Interviewer: Let's begin with the surface the binder covers: one face of a long helix, and beside it the strands and loops of a folded domain. The target is the AMP-activated protein kinase glycogen-binding domain-containing protein from Pentapetalae, and the binder is a 70-residue minibinder. Their sequences are these.

Target: MKRHSKRNSDPRHGNAELDKDSHDEDMKRENQVEITRLRFMLRQKELDLLRLKEQIEKEKLSLSVLQRKVETEIQKAQMLVSQKDVELQEAEESLSGLQEVEVEYCGDGNVVEVTGSFNGWEHRVGLELETSKSTGKQKCWSTLLWLYPGTYQIKFIVDGQWITDPQRDSVRRGHITNNILKVDR

Starting binder: SAAEDAGLPPAEQARRSFLRRAPAFIVPATIYVNEYLKRYGDPGLTPRARSRTALRIVRTLAREWVLRQN

Modelled complex:
Amino acid sequence: MKRHSKRNSDPRHGNAELDKDSHDEDMKRENQVEITRLRFMLRQKELDLLRLKEQIEKEKLSLSVLQRKVETEIQKAQMLVSQKDVELQEAEESLSGLQEVEVEYCGDGNVVEVTGSFNGWEHRVGLELETSKSTGKQKCWSTLLWLYPGTYQIKFIVDGQWITDPQRDSVRRGHITNNILKVDR
Amino acid sequence: SAAEDAGLPPAEQARRSFLRRAPAFIVPATIYVNEYLKRYGDPGLTPRARSRTALRIVRTLAREWVLRQN
Repeated sequence: MKRHSKRNSDPRHGNAELDKDSHDEDMKRENQVEITRLRFMLRQKELDLLRLKEQIEKEKLSLSVLQRKVETEIQKAQMLVSQKDVELQEAEESLSGLQEVEVEYCGDGNVVEVTGSFNGWEHRVGLELETSKSTGKQKCWSTLLWLYPGTYQIKFIVDGQWITDPQRDSVRRGHITNNILKVDR
Repeated sequence: SAAEDAGLPPAEQARRSFLRRAPAFIVPATIYVNEYLKRYGDPGLTPRARSRTALRIVRTLAREWVLRQN
């Protein structure tokens, strides 16, 4: 802030005895102007500090709102994870009842398949030749199924022909005969 | 059925719905995966190792399916 002062270049010169008094008077006025300027600046700085303080409090409130929103979303996510953990445990428990079941057919043929109530009779499951049990004149095929305990009806398809295995129990209803596959626990 | 579960707590309804669905997809899924492994899998696996692998794959798929439910 430029100091406001009168120009001393006025062509009218003063008395030599009064020049000294005039300089002292000018010095006192400049000091009083400076004091008034400093007081005004001090008041302006105090007002600026109050404005900044109010702005800081507004920003703190905004941050507090955001923090609560974040905490709420974290709690929602934690609850979802807990629900999924329970569902995962239940999925594992549902699998614990499954039994590995061997289905075997021995006889002549090239392509041996099985179907049954275990898959709603919708698909044929291929059996594979058992080299360890297929010696000499007899061929044996097998497959492994994962089944829950229970009683199933099955039927073999050998080279496209639907047959029952005479070595297995069977059930007859009308003209349809199926084998029984019992899965124990 | 969903109708028989009406009036139960939501968590119990979800549990019962899952247990009804699990047998219907687990058995066909193990058959499908085992058939896939017979054709396209490692020919060095024994039939029993392949069968056990099929169940492990289905367990993983069941877990992923559970995790994707919202």

What does the binder meet there?

Designer: Two kinds of ground. The target's helix offers acidic residues, Glu87, Glu90 and Glu92, with greasy Leu88 and Leu95 among them. The strands and loops add Leu144, Leu145, Trp146, Phe118 and Tyr148, plus two more acids, Glu100 and Glu128. The binder lays two helices across this. Its helix 1 brings mostly greasy side chains, such as Ile26 and Ile31, and its helix 2 brings a row of arginines. All of this, poses and binding calls alike, comes from structure prediction; nothing has been measured.

Interviewer: Take E35Q and R59L together. Would that variant bind the target better or worse than the best design so far, which is the starting one?

Designer: Worse, and by a large margin, according to the prediction. Arg59, in helix 2, forms a salt bridge with the target's Glu92 and rests against Leu95. Leu59 still touches both but has no charge to pair with the glutamate, which is a likely part of the loss. Glu35, in helix 1, only grazes the target's Val125 and Gly126, and Gln35 does much the same. The binder also shifts, and its Lys38 loses a hydrogen bond to the backbone of Gly126. With two mutations made at once, the blame can't be divided. The starting design stays.

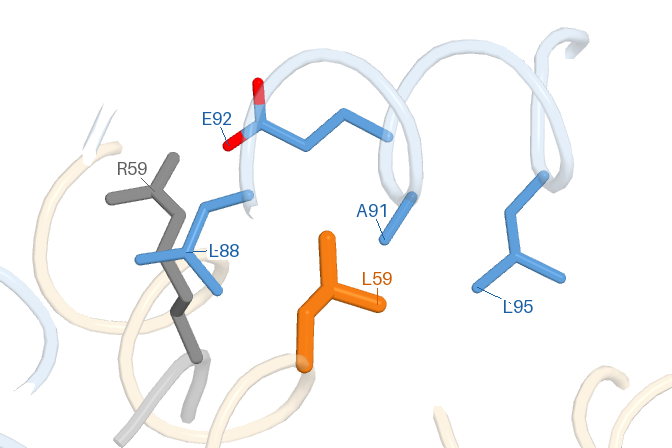
Close-up of R59L, with the old side chain in gray, the new one in orange and the target's Leu88, Ala91, Glu92 and Leu95 in blue. Each close-up shows one of several predicted models, with close polar atoms joined by dashes; the text counts only contacts that most of the models share.

Interviewer: Would you be able to tell me whether R48I damages the interface?

Designer: Yes, binding is predicted to suffer badly. Arg48, in helix 2, packs on the target's Glu100 and forms a salt bridge with it. Isoleucine can't answer that negative charge, which probably matters here, and the model no longer settles on a placement it trusts. So there are no new contacts to read, and the mutation is dropped.

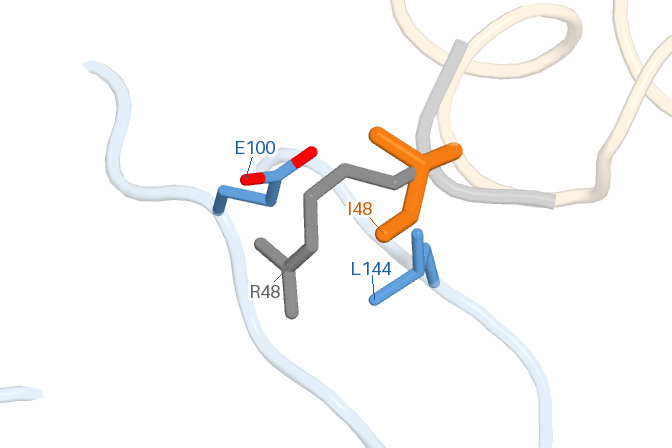
Close-up of R48I beside the target's Glu100 and Leu144.

Interviewer: Is the Y32L variant going to bind the target worse?

Designer: No, about equally, by the prediction. Tyr32 sits in helix 1 with no lasting contact to the target, and Leu32 manages only a light brush against the target's His123. Little is lost or gained, so a neutral result is unsurprising. The starting design remains the reference.

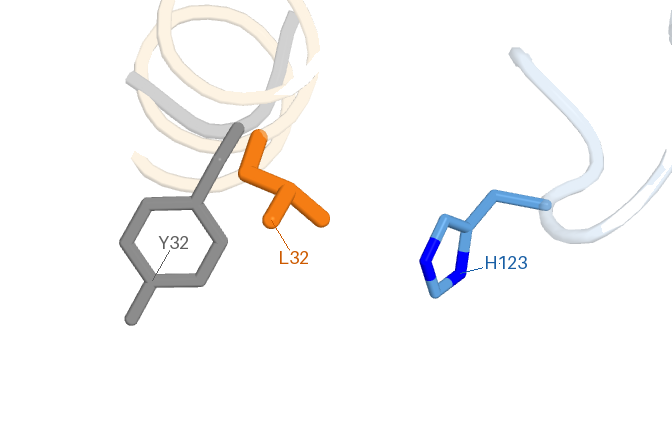
Close-up of Y32L near the target's His123.

Interviewer: Does N70Q, at the binder's very last residue, bring about stronger binding?

Designer: No; the predicted binding matches the best design so far. Asn70 merely grazes the target's Lys84. The longer Gln70 packs on that lysine and hydrogen-bonds to Glu87, yet the ranking hardly moves. Perhaps a polar contact at a loose chain end adds little. The mutation isn't carried forward.

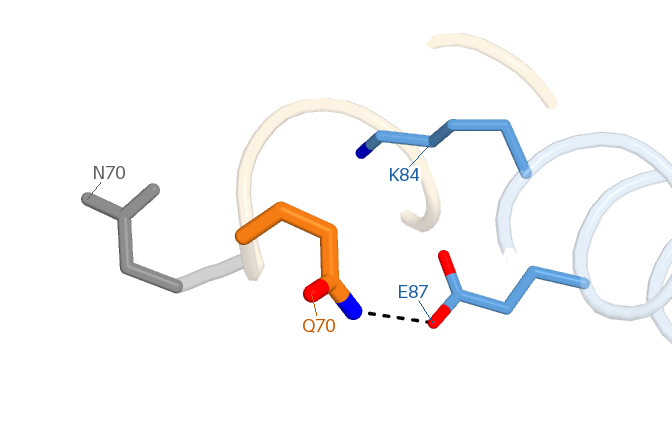
Close-up of N70Q with the target's Lys84 and Glu87.

Interviewer: Would the I26R variant bind better or worse than the best design so far?

Designer: Far worse, the model says. Ile26, in helix 1, packs on the target's Leu95. Arg26 keeps no steady contact: a long, charged side chain is a poor match for a greasy neighbor. The whole binder shifts. Its Asn34 picks up contacts with the target's Leu145 and Trp146, but Arg15, Pro23 and Val27 lose theirs with Glu90 and Tyr148. The starting design stays.

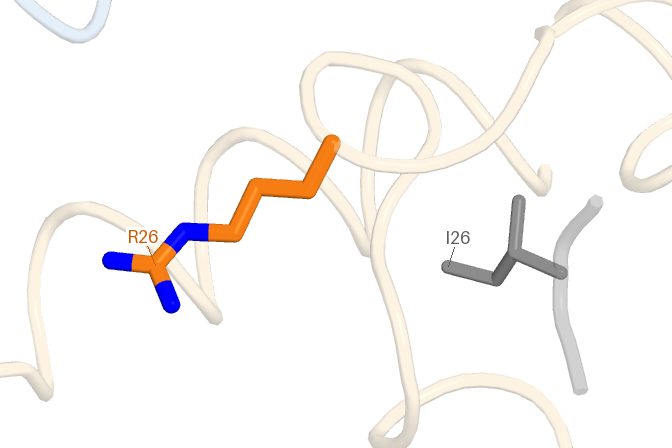
Close-up of I26R, where no target residue is close enough to be drawn.

Interviewer: Now E35L with R48A. Does that pair damage the interface?

Designer: Yes, binding likely suffers, and the predicted drop is large. Again the model finds no placement it can stand behind. Ala48 is short and uncharged, so it can't replace the salt bridge from Arg48 to the target's Glu100. That fits what R48I shows, though E35L changes at the same time and may contribute. Neither mutation is kept.

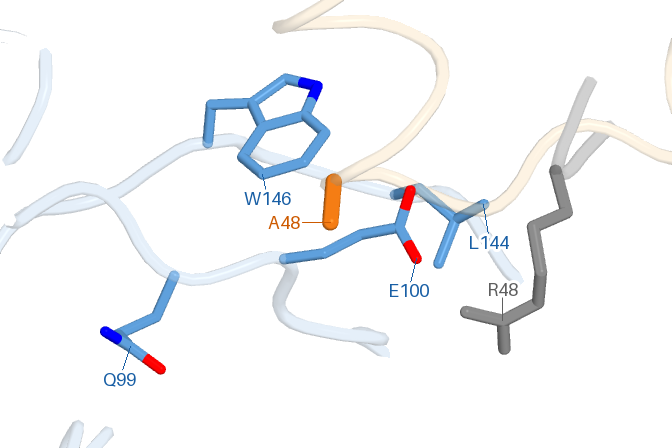
Close-up of R48A with the target's Gln99, Glu100, Leu144 and Trp146.

Interviewer: Is the variant with R52M and R59K going to bind the target worse?

Designer: Yes, worse, by the prediction, though not as drastically. Both positions are in helix 2. Arg52 has a salt bridge with the target's Glu100; Met52 gives that up and packs on Trp146 instead. Lys59 keeps the positive charge, yet it holds only Leu95 and loses Arg59's salt bridge with Glu92. Two charge pairs disappear together, which may explain the decline, but the shares can't be separated. The starting design holds its place.

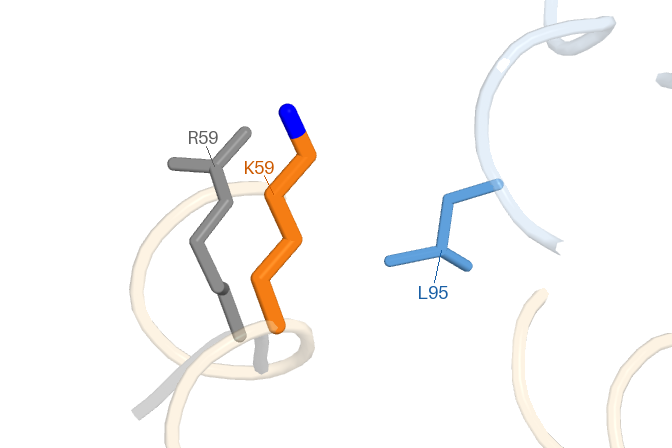
Close-up of R59K beside the target's Leu95.

Interviewer: I31L looks gentle. Does it bring about stronger binding?

Designer: No, binding is predicted to weaken. Ile31, in helix 1, packs on both Phe118 and Leu145 of the target, while Leu31 keeps only Phe118. The two side chains are equally greasy and equal in size, so the difference presumably lies in where the branch falls. The mutation is set aside.

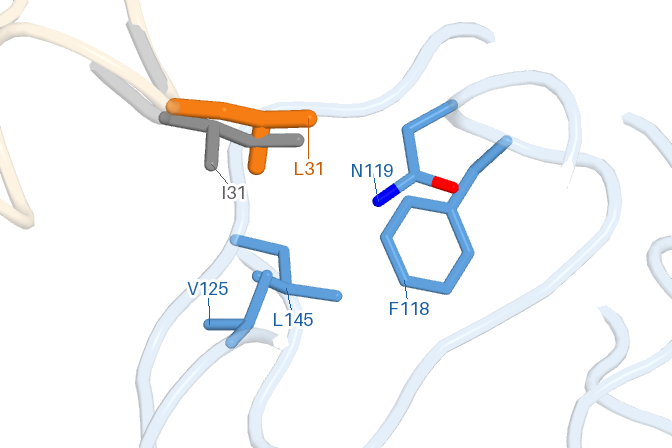
Close-up of I31L among the target's Phe118, Asn119, Val125 and Leu145.

Interviewer: Next, P28N and L45E together. Better or worse than the best design so far?

Designer: Better, by the prediction. Pro28, in helix 1, has no steady contact with the target; Asn28 lightly touches Phe118 and Asn119. Residue 45, in the loop between the helices, stays clear of the target either way. Arg15 even loses its contact with the target's Glu90, so the contacts don't really account for the gain, and neither mutation can claim it alone. Both are carried forward in the new best design.

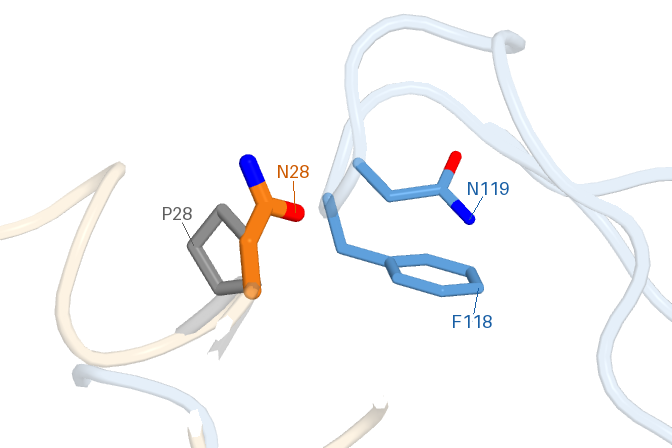
Close-up of P28N near the target's Phe118 and Asn119.

Interviewer: On that new background, does L55Y damage the interface?

Designer: Yes, binding likely suffers, in the model's view. Leu55, in helix 2, packs on the target's Trp146. Tyr55 keeps that and adds Leu98, which the binder's Ile26 now reaches too. More contact, then, but a poorer ranking. Tyrosine's extra bulk may be awkward to house here, though the contacts don't show it. Leu55 stays.

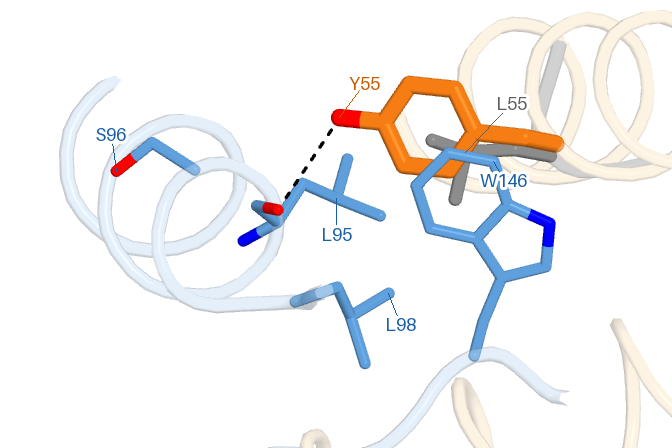
Close-up of L55Y with the target's Leu95, Ser96, Leu98 and Trp146.

Interviewer: Is the V58I variant going to bind the target worse?

Designer: No, about equally, as predicted. Val58 lies in helix 2 and just grazes the target's Leu95; Ile58 does the same. One more carbon on a side chain at the margin seems to change little. The best design so far is unchanged.

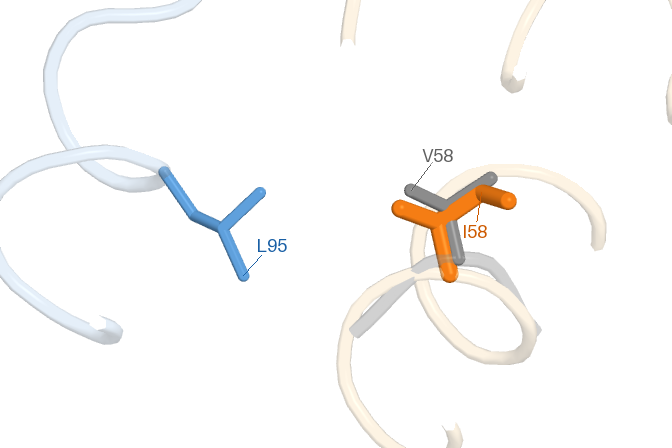
Close-up of V58I beside the target's Leu95.

Interviewer: Does V27I bring about stronger binding?

Designer: No; the computed binding matches the reference. Val27, in helix 1, packs on the target's Tyr148. The larger Ile27 also reaches Phe118 and Leu147, and nearby Asn28 and Ile31 gain contacts with Asn119 and Val125. Why all that touching earns nothing, the contacts don't say. Val27 is retained.

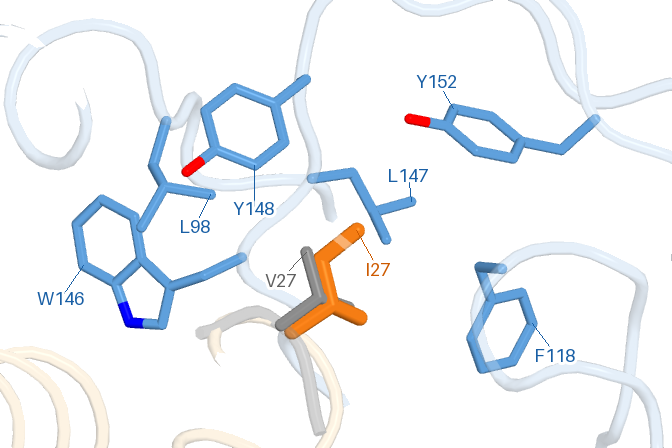
Close-up of V27I with the target's Leu98, Phe118, Trp146, Leu147, Tyr148 and Tyr152.

Interviewer: Would the P23E variant bind better or worse?

Designer: Better, the prediction says. Position 23 is in helix 1, and Glu23 packs on the target's Tyr148 just as Pro23 does. The changes are in its neighbors: Arg15 packs on Glu90 again, Phe18 on Glu87, and Ile26 reaches Leu98. Proline fits poorly within a helix, so removing it may let this stretch settle better. The mutation joins P28N and L45E in the best design so far.

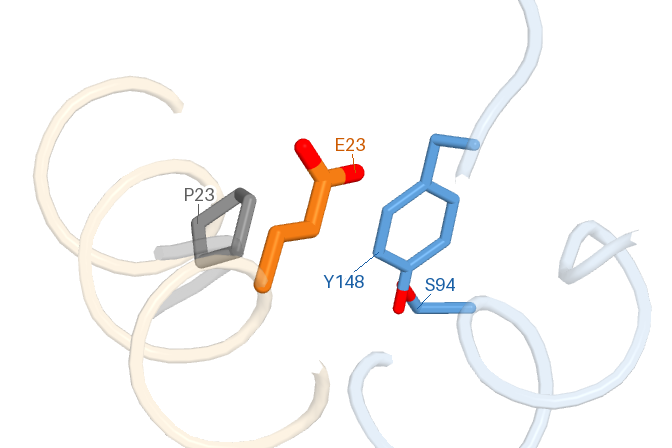
Close-up of P23E with the target's Ser94 and Tyr148.

Interviewer: Does I26N damage the interface?

Designer: Yes, binding likely suffers, with a large predicted loss. Ile26 now packs on the target's Leu95 and Leu98. Asparagine is smaller and polar, a weak partner for two leucines, and the model can't place this variant with confidence. I26R, though larger and charged, fares just as badly. Ile26 stays.

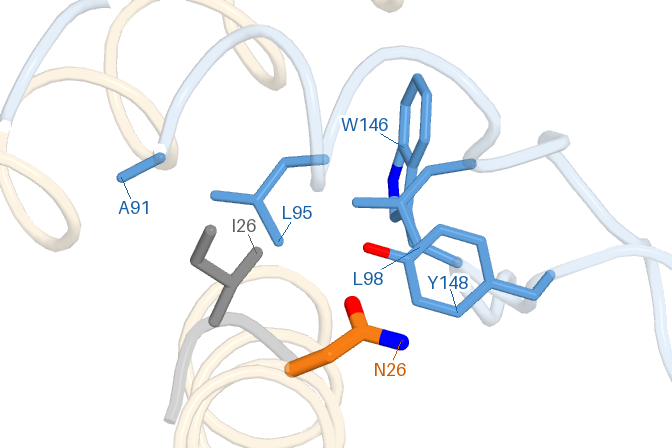
Close-up of I26N among the target's Ala91, Leu95, Leu98, Trp146 and Tyr148.

Interviewer: Is the F18Q variant going to bind the target worse?

Designer: Yes, worse, by the model's estimate. Phe18, in helix 1, lies against the target's Glu87. Gln18 finds no steady contact, and the binder's Arg15 and Ile26 lose theirs with Glu90 and Leu98. Glutamine lacks the broad, greasy ring that probably helps hold this end of the helix down. Phe18 remains.

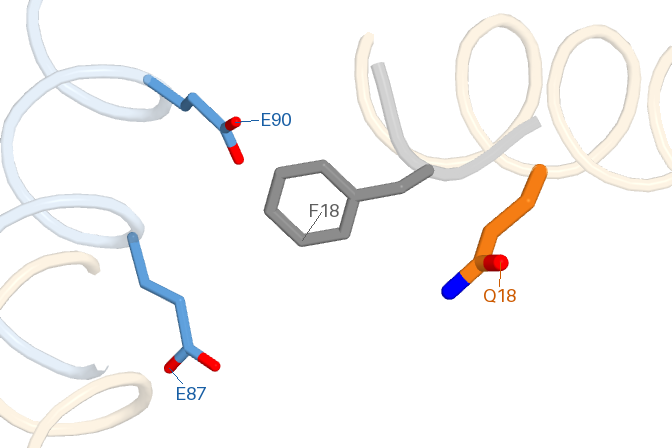
Close-up of F18Q near the target's Glu87 and Glu90.

Interviewer: Does changing S51K and R52N together bring about stronger binding?

Designer: No, binding is predicted to weaken greatly. Ser51, in helix 2, hydrogen-bonds to the target's Glu100 and Trp146 and packs on Leu144. Arg52 now only skims Glu100. With both changed, no trustworthy pose remains. Lysine is much bulkier than serine and may not fit so close a spot, but R52N could share the blame. Both are rejected.

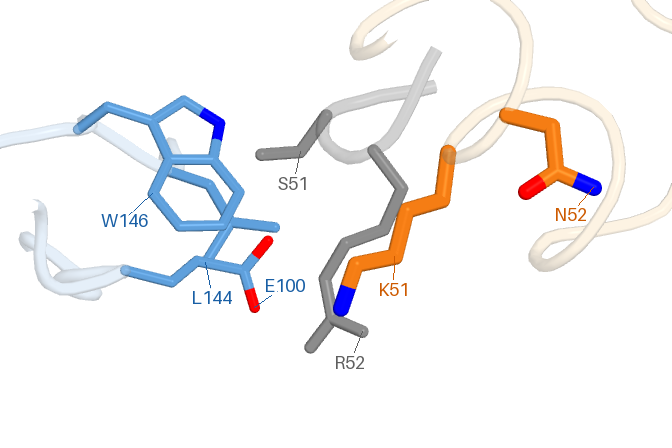
Close-up of S51K and R52N with the target's Glu100, Leu144 and Trp146.

Interviewer: Back to position 23. Would E23N bind better or worse than the best design so far?

Designer: Neither; about the same, as computed. Asn23 still packs on the target's Tyr148 and adds hydrogen bonds to Ser94 and Tyr148, with no visible benefit. It does fit the idea that being rid of proline matters more here than which polar residue replaces it. Glu23 stays.

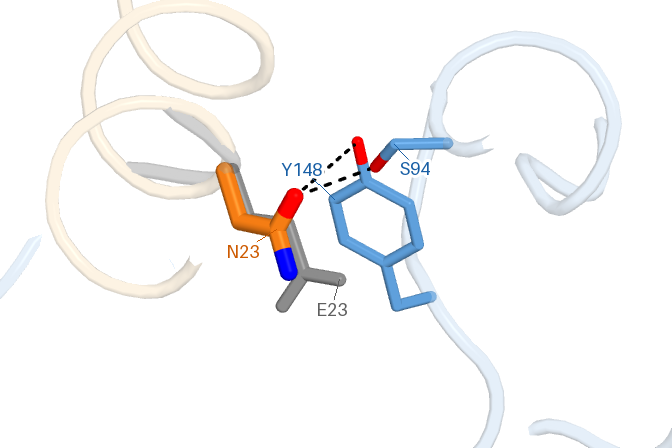
Close-up of E23N with the target's Ser94 and Tyr148.

Interviewer: And L19F with L55W: does that pair damage the interface?

Designer: Yes, binding likely suffers, and heavily by the prediction. Phe19, in helix 1, grazes the target's Glu90 as Leu19 does. Trp55 packs on Leu95 as well as Trp146, and Arg63 gains a salt bridge with Glu92. Against that, Arg15, Phe18 and Arg59 lose contacts with Glu90, Glu87 and Glu92. Bulk at position 55 again goes with a loss, though L19F may add to it. Neither is kept.

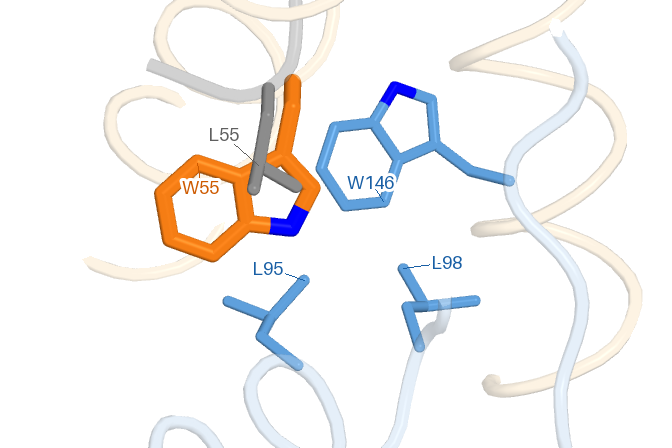
Close-up of L55W with the target's Leu95, Leu98 and Trp146.

Interviewer: So which design ends up on top?

Designer: The one carrying P23E, P28N and L45E. It is predicted to bind far better than the starting design, with a confident pose.

Final binder: SAAEDAGLPPAEQARRSFLRRAEAFIVNATIYVNEYLKRYGDPGETPRARSRTALRIVRTLAREWVLRQN

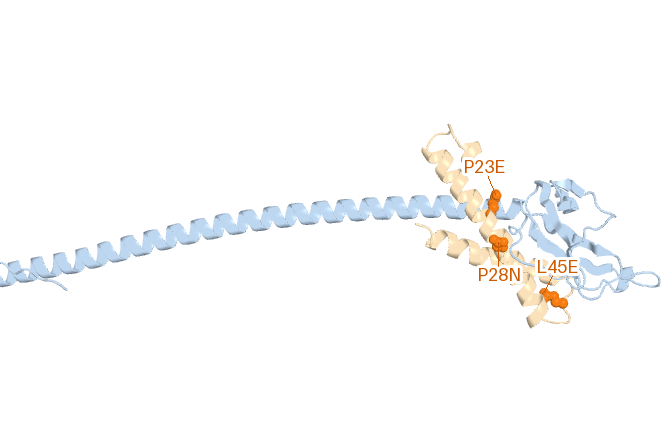
The whole final complex, with the target in pale blue, the binder in pale orange and the side chains that differ from the start as orange spheres.

Interviewer: What, then, does this target want from a binder?

Designer: The predictions favor a greasy helix 1 and a positively charged helix 2. In helix 1, position 26 wants a greasy side chain against the target's Leu95 and Leu98; both polar replacements lose heavily. Position 31 prefers isoleucine to leucine, and position 18 prefers phenylalanine to glutamine. Position 23 does better with glutamate or asparagine than with proline.

In helix 2, position 48 wants arginine facing the target's Glu100. Arginine also looks best at 59, opposite Glu92, and small serine at 51, but those mutations were only tried in company, so the case is weaker. Position 55 favors leucine over larger aromatics, with tyrosine the cleaner evidence.

What to avoid is polar groups against the leucines, lost charge opposite the glutamates, and extra bulk at 55. Positions 27, 32, 58 and 70 tolerate the one change tried at each. And contacts gained at 27, 55 and 70 bring no predicted improvement, so counting contacts is a poor guide here.